# A nanobody against a strand and helix of alanine–tRNA ligase

An exposed β-strand beside a nonpolar helix poses a twofold chemical problem: a binder must satisfy backbone hydrogen-bonding groups while fitting its side chains against a greasy surface. The target here is a portion of alanine–tRNA ligase from Acinetobacter baumannii, and the binder is a nanobody. Structures and effects alike are computed rather than measured, and each effect reflects how a prediction judges the interface.

Target sequence: MIVLAGVEGDKVSLLASVASQYTANLKAGDIIKHLATELGGKGGGKPDLAQGGAPLNEKFGQVMAALPAWLEQK

Starting nanobody: QVQLVESGGGLVQAGGSLRLSCAASGNIYGDNVMGWYRQTPGSQRELVATIDARDGRFAGNTNYVDSVKGRFTISGDNAKNTVYLQMSSLKPEDTAVYYCNLRQIYRAIRLEVNYWGQGTQVTVSS

Computed backbone of the complex, before any changes:
Amino acid sequence: MIVLAGVEGDKVSLLASVASQYTANLKAGDIIKHLATELGGKGGGKPDLAQGGAPLNEKFGQVMAALPAWLEQK
Amino acid sequence: QVQLVESGGGLVQAGGSLRLSCAASGNIYGDNVMGWYRQTPGSQRELVATIDARDGRFAGNTNYVDSVKGRFTISGDNAKNTVYLQMSSLKPEDTAVYYCNLRQIYRAIRLEVNYWGQGTQVTVSS
Repeated sequence: MIVLAGVEGDKVSLLASVASQYTANLKAGDIIKHLATELGGKGGGKPDLAQGGAPLNEKFGQVMAALPAWLEQK
Repeated sequence: QVQLVESGGGLVQAGGSLRLSCAASGNIYGDNVMGWYRQTPGSQRELVATIDARDGRFAGNTNYVDSVKGRFTISGDNAKNTVYLQMSSLKPEDTAVYYCNLRQIYRAIRLEVNYWGQGTQVTVSS
């Protein structure tokens, strides 16, 4: 699993990739939808590759910091 | 969250020198790479120079694109959390918007976060 975020100006770009052998347990689309929704944006995709975007706001740090705990619930 | 503020751009004649500064603020932990990219209208951003860091301390490992080797030097000031690009022997083809970048690497969860500055214009006249 790899998650990439880019921050430029007031915009956040999101990308997630999950190896196909693991997608039954963890889908890239679910990761991106979670992150984008928490940040006030949109996104989604396939079980193995997804992308999204959101505005940059003060929640960015705490949303990214909570990602490990969210992943453990899966 | 990390913010990057570039300064030091401007207009300079060919053969001249400029020093760009990029001050980083916010929580910077673990492995990261800071550097400079440049972009002309209609082109993608291209790498200029990078310097490796860990826990806010610059490690001294640097990389340069071939076209600037021997002319540009990247360095860091740990006390100020600032990266510098010393540009010498400037050429008209160095004209571009220069962007500071910080790539924060969270190896344990395979997360990378890239922060970009707003950019600073460098114009080299003949």

Numbering is sequential along each chain and follows no antibody scheme. In the starting model, nanobody residues 110 to 116, mostly in CDR3, run along the target's first strand, forming backbone hydrogen bonds with its Val3, Ala5 and Val7. CDR3 side chains also reach the target's helical Phe60, Met64 and Pro68. From the framework, Arg45 forms a salt bridge with target Glu8, and Gln1 touches target Leu56.

Each trial is compared with the working design, the best so far. Mutations always refer to the nanobody.

## CDR3 and the target's N-terminal end

Trial 1 combines R110I and L111I and is expected to reduce affinity. In the working design, Arg110 lies against target Met1 and Ile2 and bonds to the Val3 backbone, while Leu111 touches target Val3 and Met64. The variant has no reliable binding geometry, and the loss cannot be assigned to either mutation.

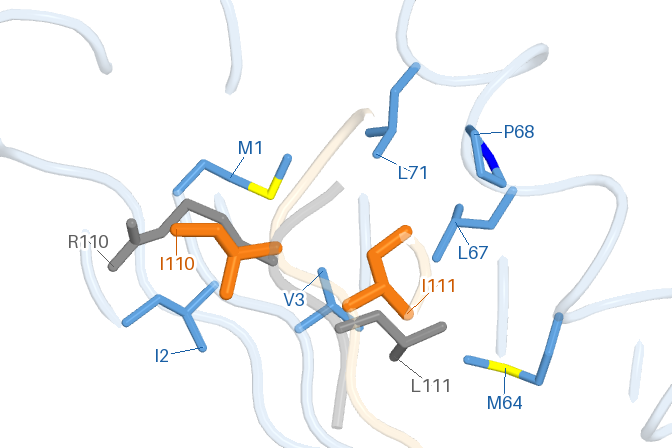
R110I and L111I near target Met1, Ile2, Val3 and Met64, with old side chains gray, new ones orange and target residues blue. Each close-up shows one of several predicted models, with close polar atoms joined by dashes; the text follows the consensus of the predictions, so the two can differ.

In trial 2, R110I with V113L is expected to reduce affinity sharply. Val113 normally rests on target Ala5 and Phe60, but this variant also cannot be placed with confidence. Both trials share Ile110, which casts suspicion on it without isolating it.

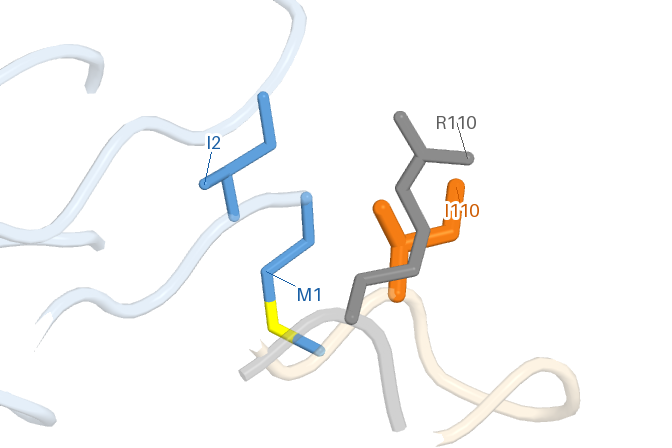
R110I beside target Met1 and Ile2.

Trial 3, Y106H, is expected to enhance affinity and becomes the working design. Neither tyrosine nor the smaller histidine holds a steady target contact at this CDR3 position in these models, so contacts do not explain the gain.

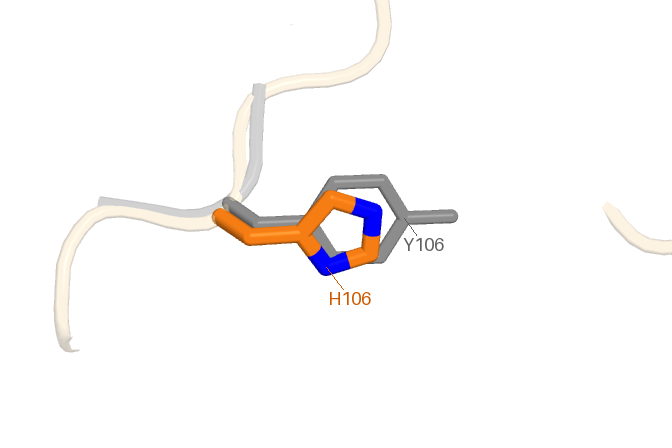
Y106H, with no target residue close enough to draw.

L111I alone, in trial 4, is expected to leave affinity about the same and is not kept. The side chain trades target Val3 and Met64 for Leu67 and Pro68, one nonpolar patch for another. This tolerance suggests that R110I was the costly mutation in trial 1.

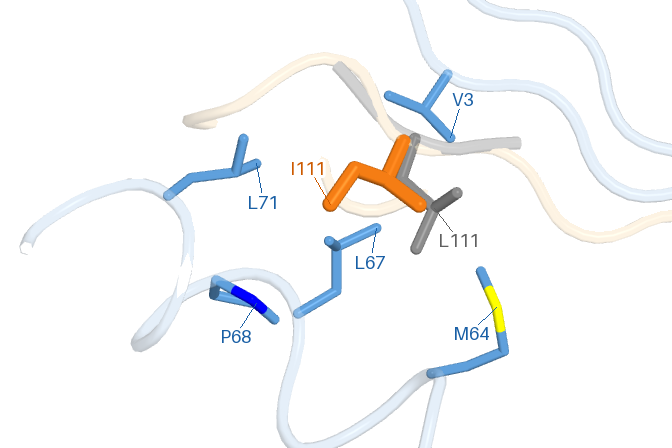
L111I among target Val3, Met64, Leu67 and Pro68.

For R110P, in trial 5, the expectation is enhanced affinity, and it joins His106 in the working design. Proline preserves arginine's contacts with target Met1 and Ile2 and the backbone bond to Val3, while neighboring Leu111 gains target Leu67. The ring may hold the loop in a suitable shape while still offering a nonpolar surface.

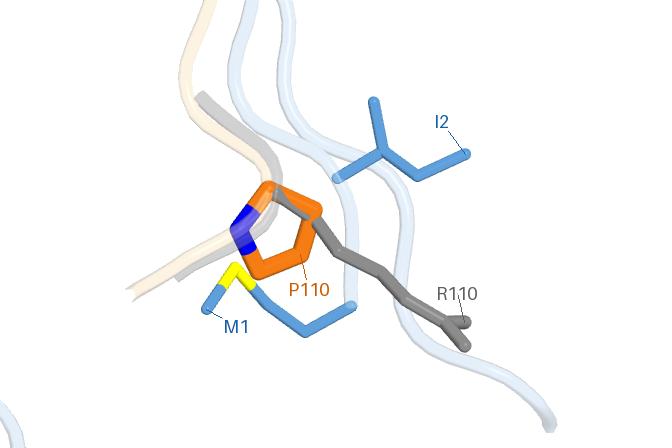
R110P against target Met1 and Ile2.

## Along the paired strand

Trial 6 pairs L111F with Y115M, and a large reduction in affinity is expected. Leu111 had fitted against target Val3, Met64 and Leu67, and Tyr115 against target Val7 and Phe60. No dependable pose remains. Crowding at 111 or loss of the aromatic ring at 115 could be responsible.

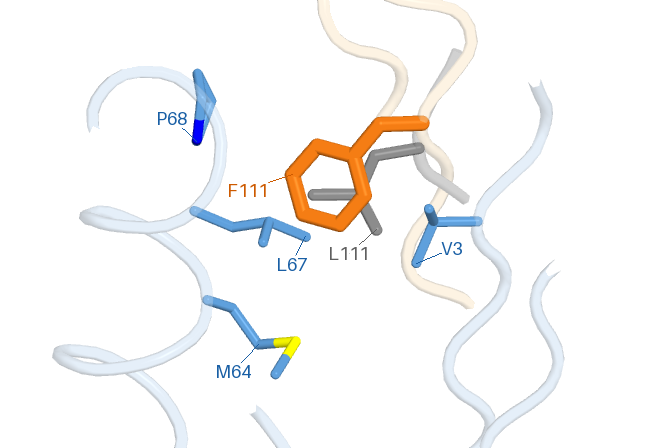
L111F near target Val3, Met64, Leu67 and Pro68.

E112D, in trial 7, is expected to reduce affinity greatly. Aspartate retains the backbone bonds to target Val3 and Ala5 and the contact with Leu4, and nanobody Ile109 even gains target Leu71. These contacts do not account for the loss. One possibility is that aspartate, with the same charge but a shorter chain, is less suited to a β-strand.

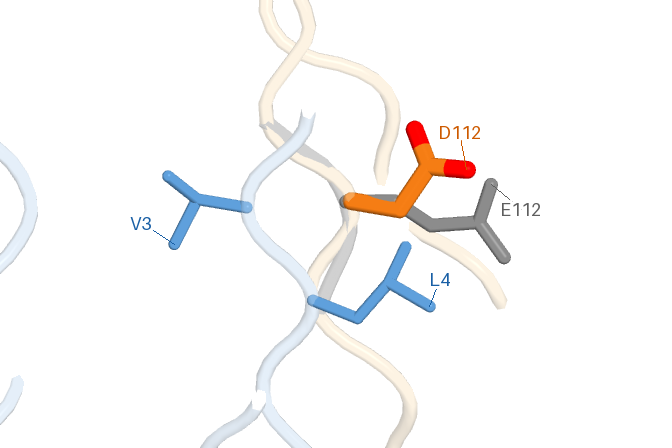
E112D beside target Val3 and Leu4.

Trial 8 introduces Y115G, with a steep expected reduction in affinity. Glycine removes the ring that covered target Val7 and Phe60 and makes the backbone more flexible. Either effect could explain why the model no longer settles on a bound arrangement.

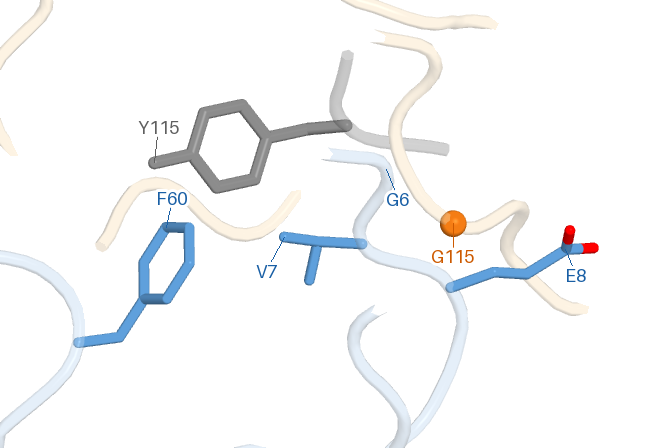
Y115G, laid onto the working design's pose, near target Val7, Glu8 and Phe60.

Together, H106V and N114I in trial 9 are expected to reduce affinity. His106 touches target Pro68 in the current working design, whereas valine has no stable contact. Ile114 keeps asparagine's backbone bonds to target Ala5 and Val7. Elsewhere, Ile109 gains target Leu71, but Pro110 loses target Met1 and Leu111 loses target Leu67. The shift cannot be traced to one mutation.

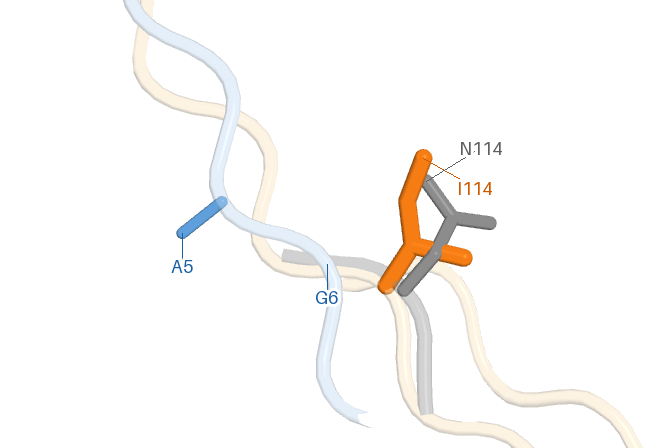
N114I beside target Ala5 and Gly6.

Trial 10, P110A, is expected to reduce affinity. Alanine still touches target Ile2 and bonds to Val3, but no longer reaches Met1. A new hydrogen bond from nanobody Gln1 to the backbone of target Asn57 evidently does not compensate. Proline's advantage may lie in both its rigidity and its coverage of Met1.

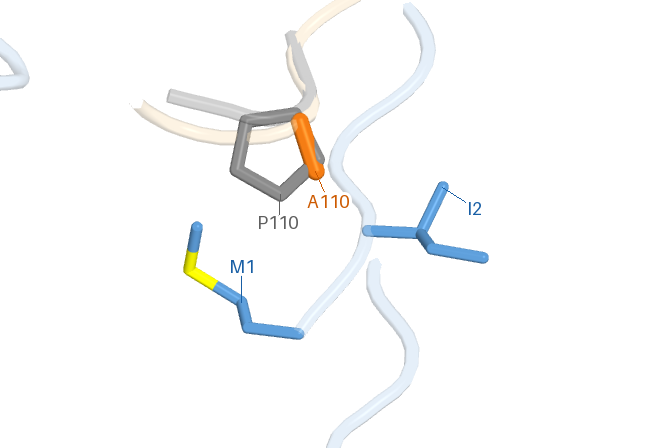
P110A near target Met1 and Ile2.

With I109F and Y115R, trial 11 is expected to reduce affinity substantially. Ile109 had rested on target Pro68, and Tyr115 on target Val7 and Phe60. The variant's placement is uncertain. A charged arginine seems poorly matched to that nonpolar patch, although the bulkier Phe109 may also contribute.

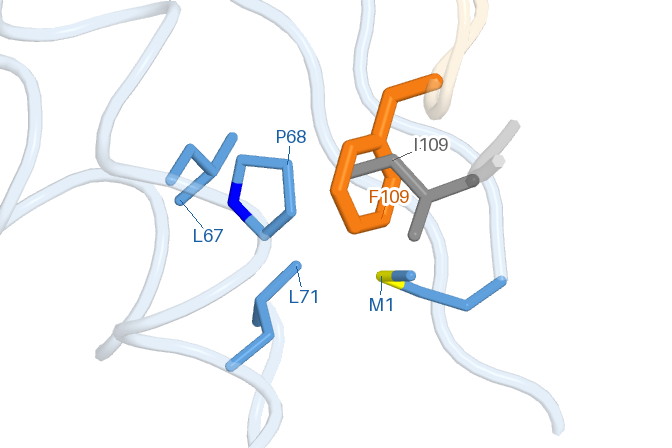
I109F near target Met1, Leu67, Pro68 and Leu71.

## The helix face and flanking positions

Trial 12 combines L111I with V113I and is expected to enhance affinity, so both enter the working design. Ile111 gives up target Val3 and Met64, keeps Leu67 and adds Pro68. Ile113 retains target Ala5 and Phe60 and extends to Met64. The two appear complementary, with the extra carbon at 113 covering the methionine that 111 leaves. L111I was neutral in an earlier background, but V113I is not tested alone, so the gain belongs to the pair.

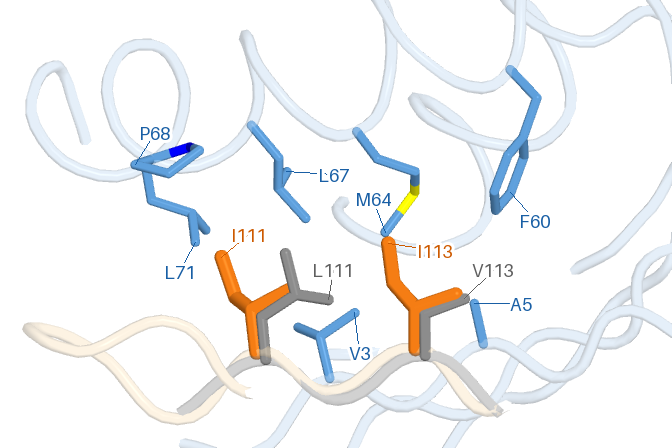
L111I and V113I against target Ala5, Phe60, Met64, Leu67 and Pro68.

A large reduction in affinity is expected from I111P in trial 13. Ile111 had contacted target Leu67 and Pro68, and the variant lacks a credible pose. Although proline suits position 110, here it may distort the paired strand and offer too little reach toward the helix.

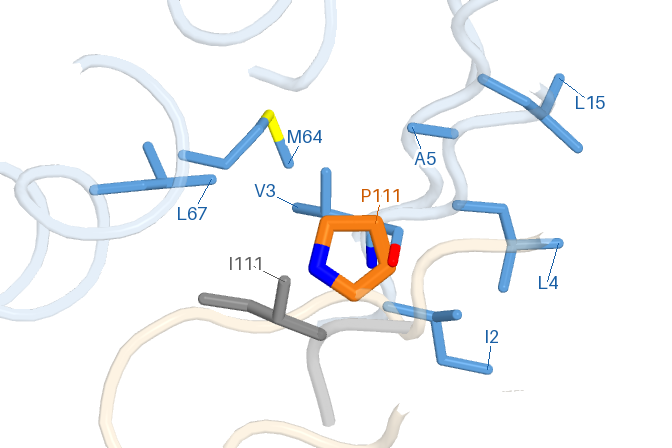
I111P, laid onto the working design's pose, near target Val3, Met64 and Leu67.

In trial 14, P110M and N114L are expected to reduce affinity markedly. The backbone bonds at both positions survive, but Met110 touches target Ile2 without reaching Met1. Ile111 gains target Val3, while His106 loses target Pro68. Intact strand pairing is apparently not enough, though the two mutations' shares are unknown.

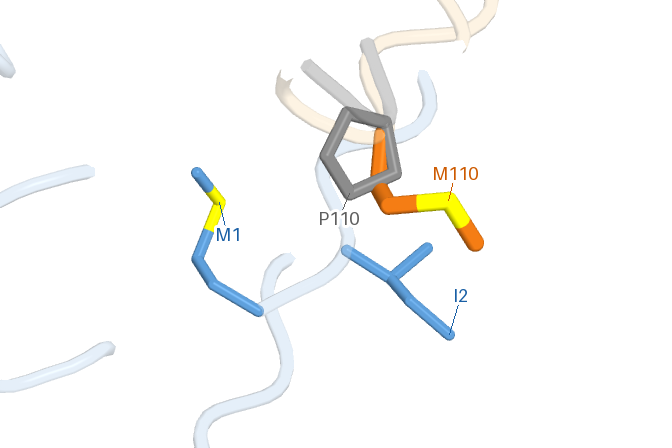
P110M beside target Met1 and Ile2.

Trial 15 makes Y29V in CDR1, which is expected to reduce affinity. Tyr29 only grazes target Ala65, and valine makes no lasting contact. So marginal a contact explains little, and the tyrosine might instead help support the nanobody's loops.

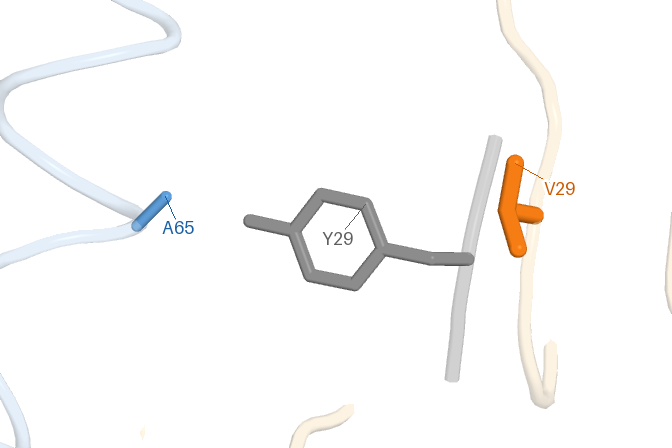
Y29V near target Ala65.

E112Y with Y115L, in trial 16, is expected to reduce affinity severely. Glu112 had bonded to the backbone of target Val3 and Ala5 and touched Leu4, while Tyr115 covered target Val7 and Phe60. No trustworthy complex emerges. Both positions are sensitive to single mutations, so either could be responsible.

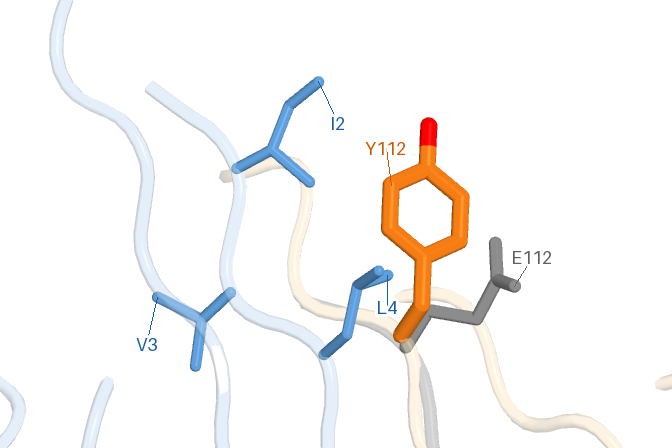
E112Y near target Ile2, Val3 and Leu4.

Trial 17 joins H106F and N114L, for a large expected reduction in affinity. Phenylalanine loses histidine's contact with target Pro68, while Leu114 maintains the backbone bonds to target Ala5 and Val7. Every variant with a nonpolar residue at 114 fares worse, which hints at a preference for asparagine, but each carries a second mutation.

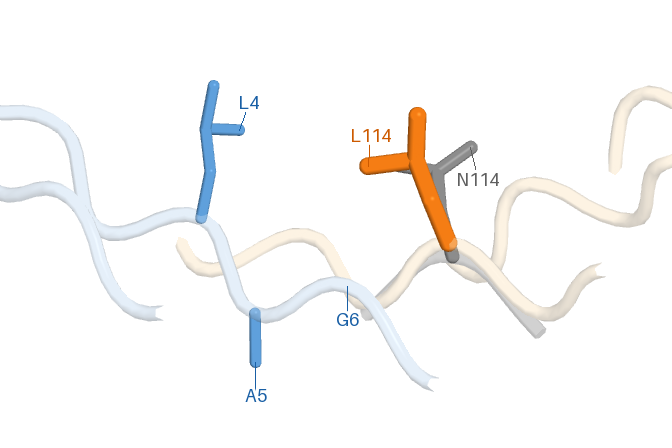
N114L beside target Leu4, Ala5 and Gly6.

In trial 18, I113T is expected to reduce affinity strongly. Ile113 had nestled against target Ala5, Phe60 and Met64, and the variant yields no convincing pose. Threonine keeps the β-branching but is smaller and carries a hydroxyl, which probably suits this hydrophobic site poorly.

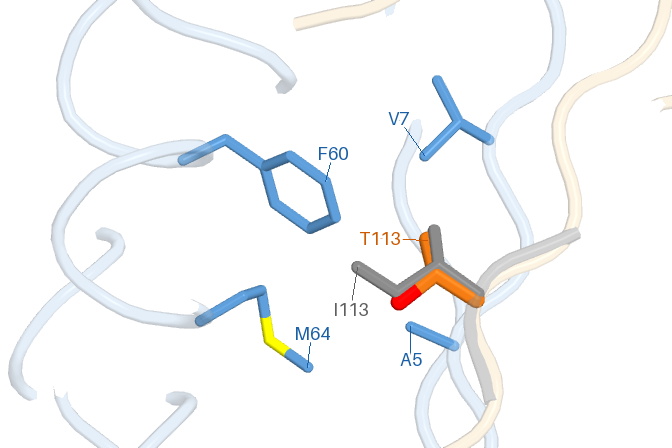
I113T, laid onto the working design's pose, near target Ala5, Val7, Phe60 and Met64.

## The complete interface

The best design comes from trial 12 and carries Y106H, R110P, L111I and V113I. It is expected to enhance affinity greatly relative to the starting nanobody, although its predicted interface is only moderately confident.

Final nanobody: QVQLVESGGGLVQAGGSLRLSCAASGNIYGDNVMGWYRQTPGSQRELVATIDARDGRFAGNTNYVDSVKGRFTISGDNAKNTVYLQMSSLKPEDTAVYYCNLRQIHRAIPIEINYWGQGTQVTVSS

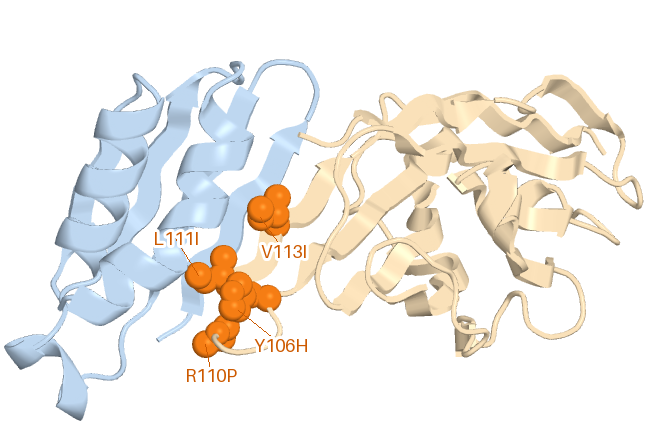
The final complex, with the target pale blue, the nanobody pale orange and side chains that differ from the start as orange spheres.

The predictions favor a binder that pairs its backbone with target Val3, Ala5 and Val7 through positions 110, 112, 114 and 116, and lays nonpolar side chains on the adjoining helix. Proline is preferred at 110, against target Met1 and Ile2. Isoleucines at 111 and 113 together cover target Phe60, Met64, Leu67 and Pro68, and tyrosine at 115 covers target Val7 and Phe60. Glu112, His106 and Tyr29 are favored for reasons that contacts do not settle. Ile109, Asn114 and the Arg45 salt bridge to target Glu8 are retained without being tested individually.

The predictions disfavor alanine at 110, proline at 111, aspartate at 112, threonine at 113, glycine at 115 and valine at 29. Evidence from paired mutations also cautions against other replacements of Tyr115, isoleucine or methionine at 110, phenylalanine at 109 or 111, and nonpolar residues at 114.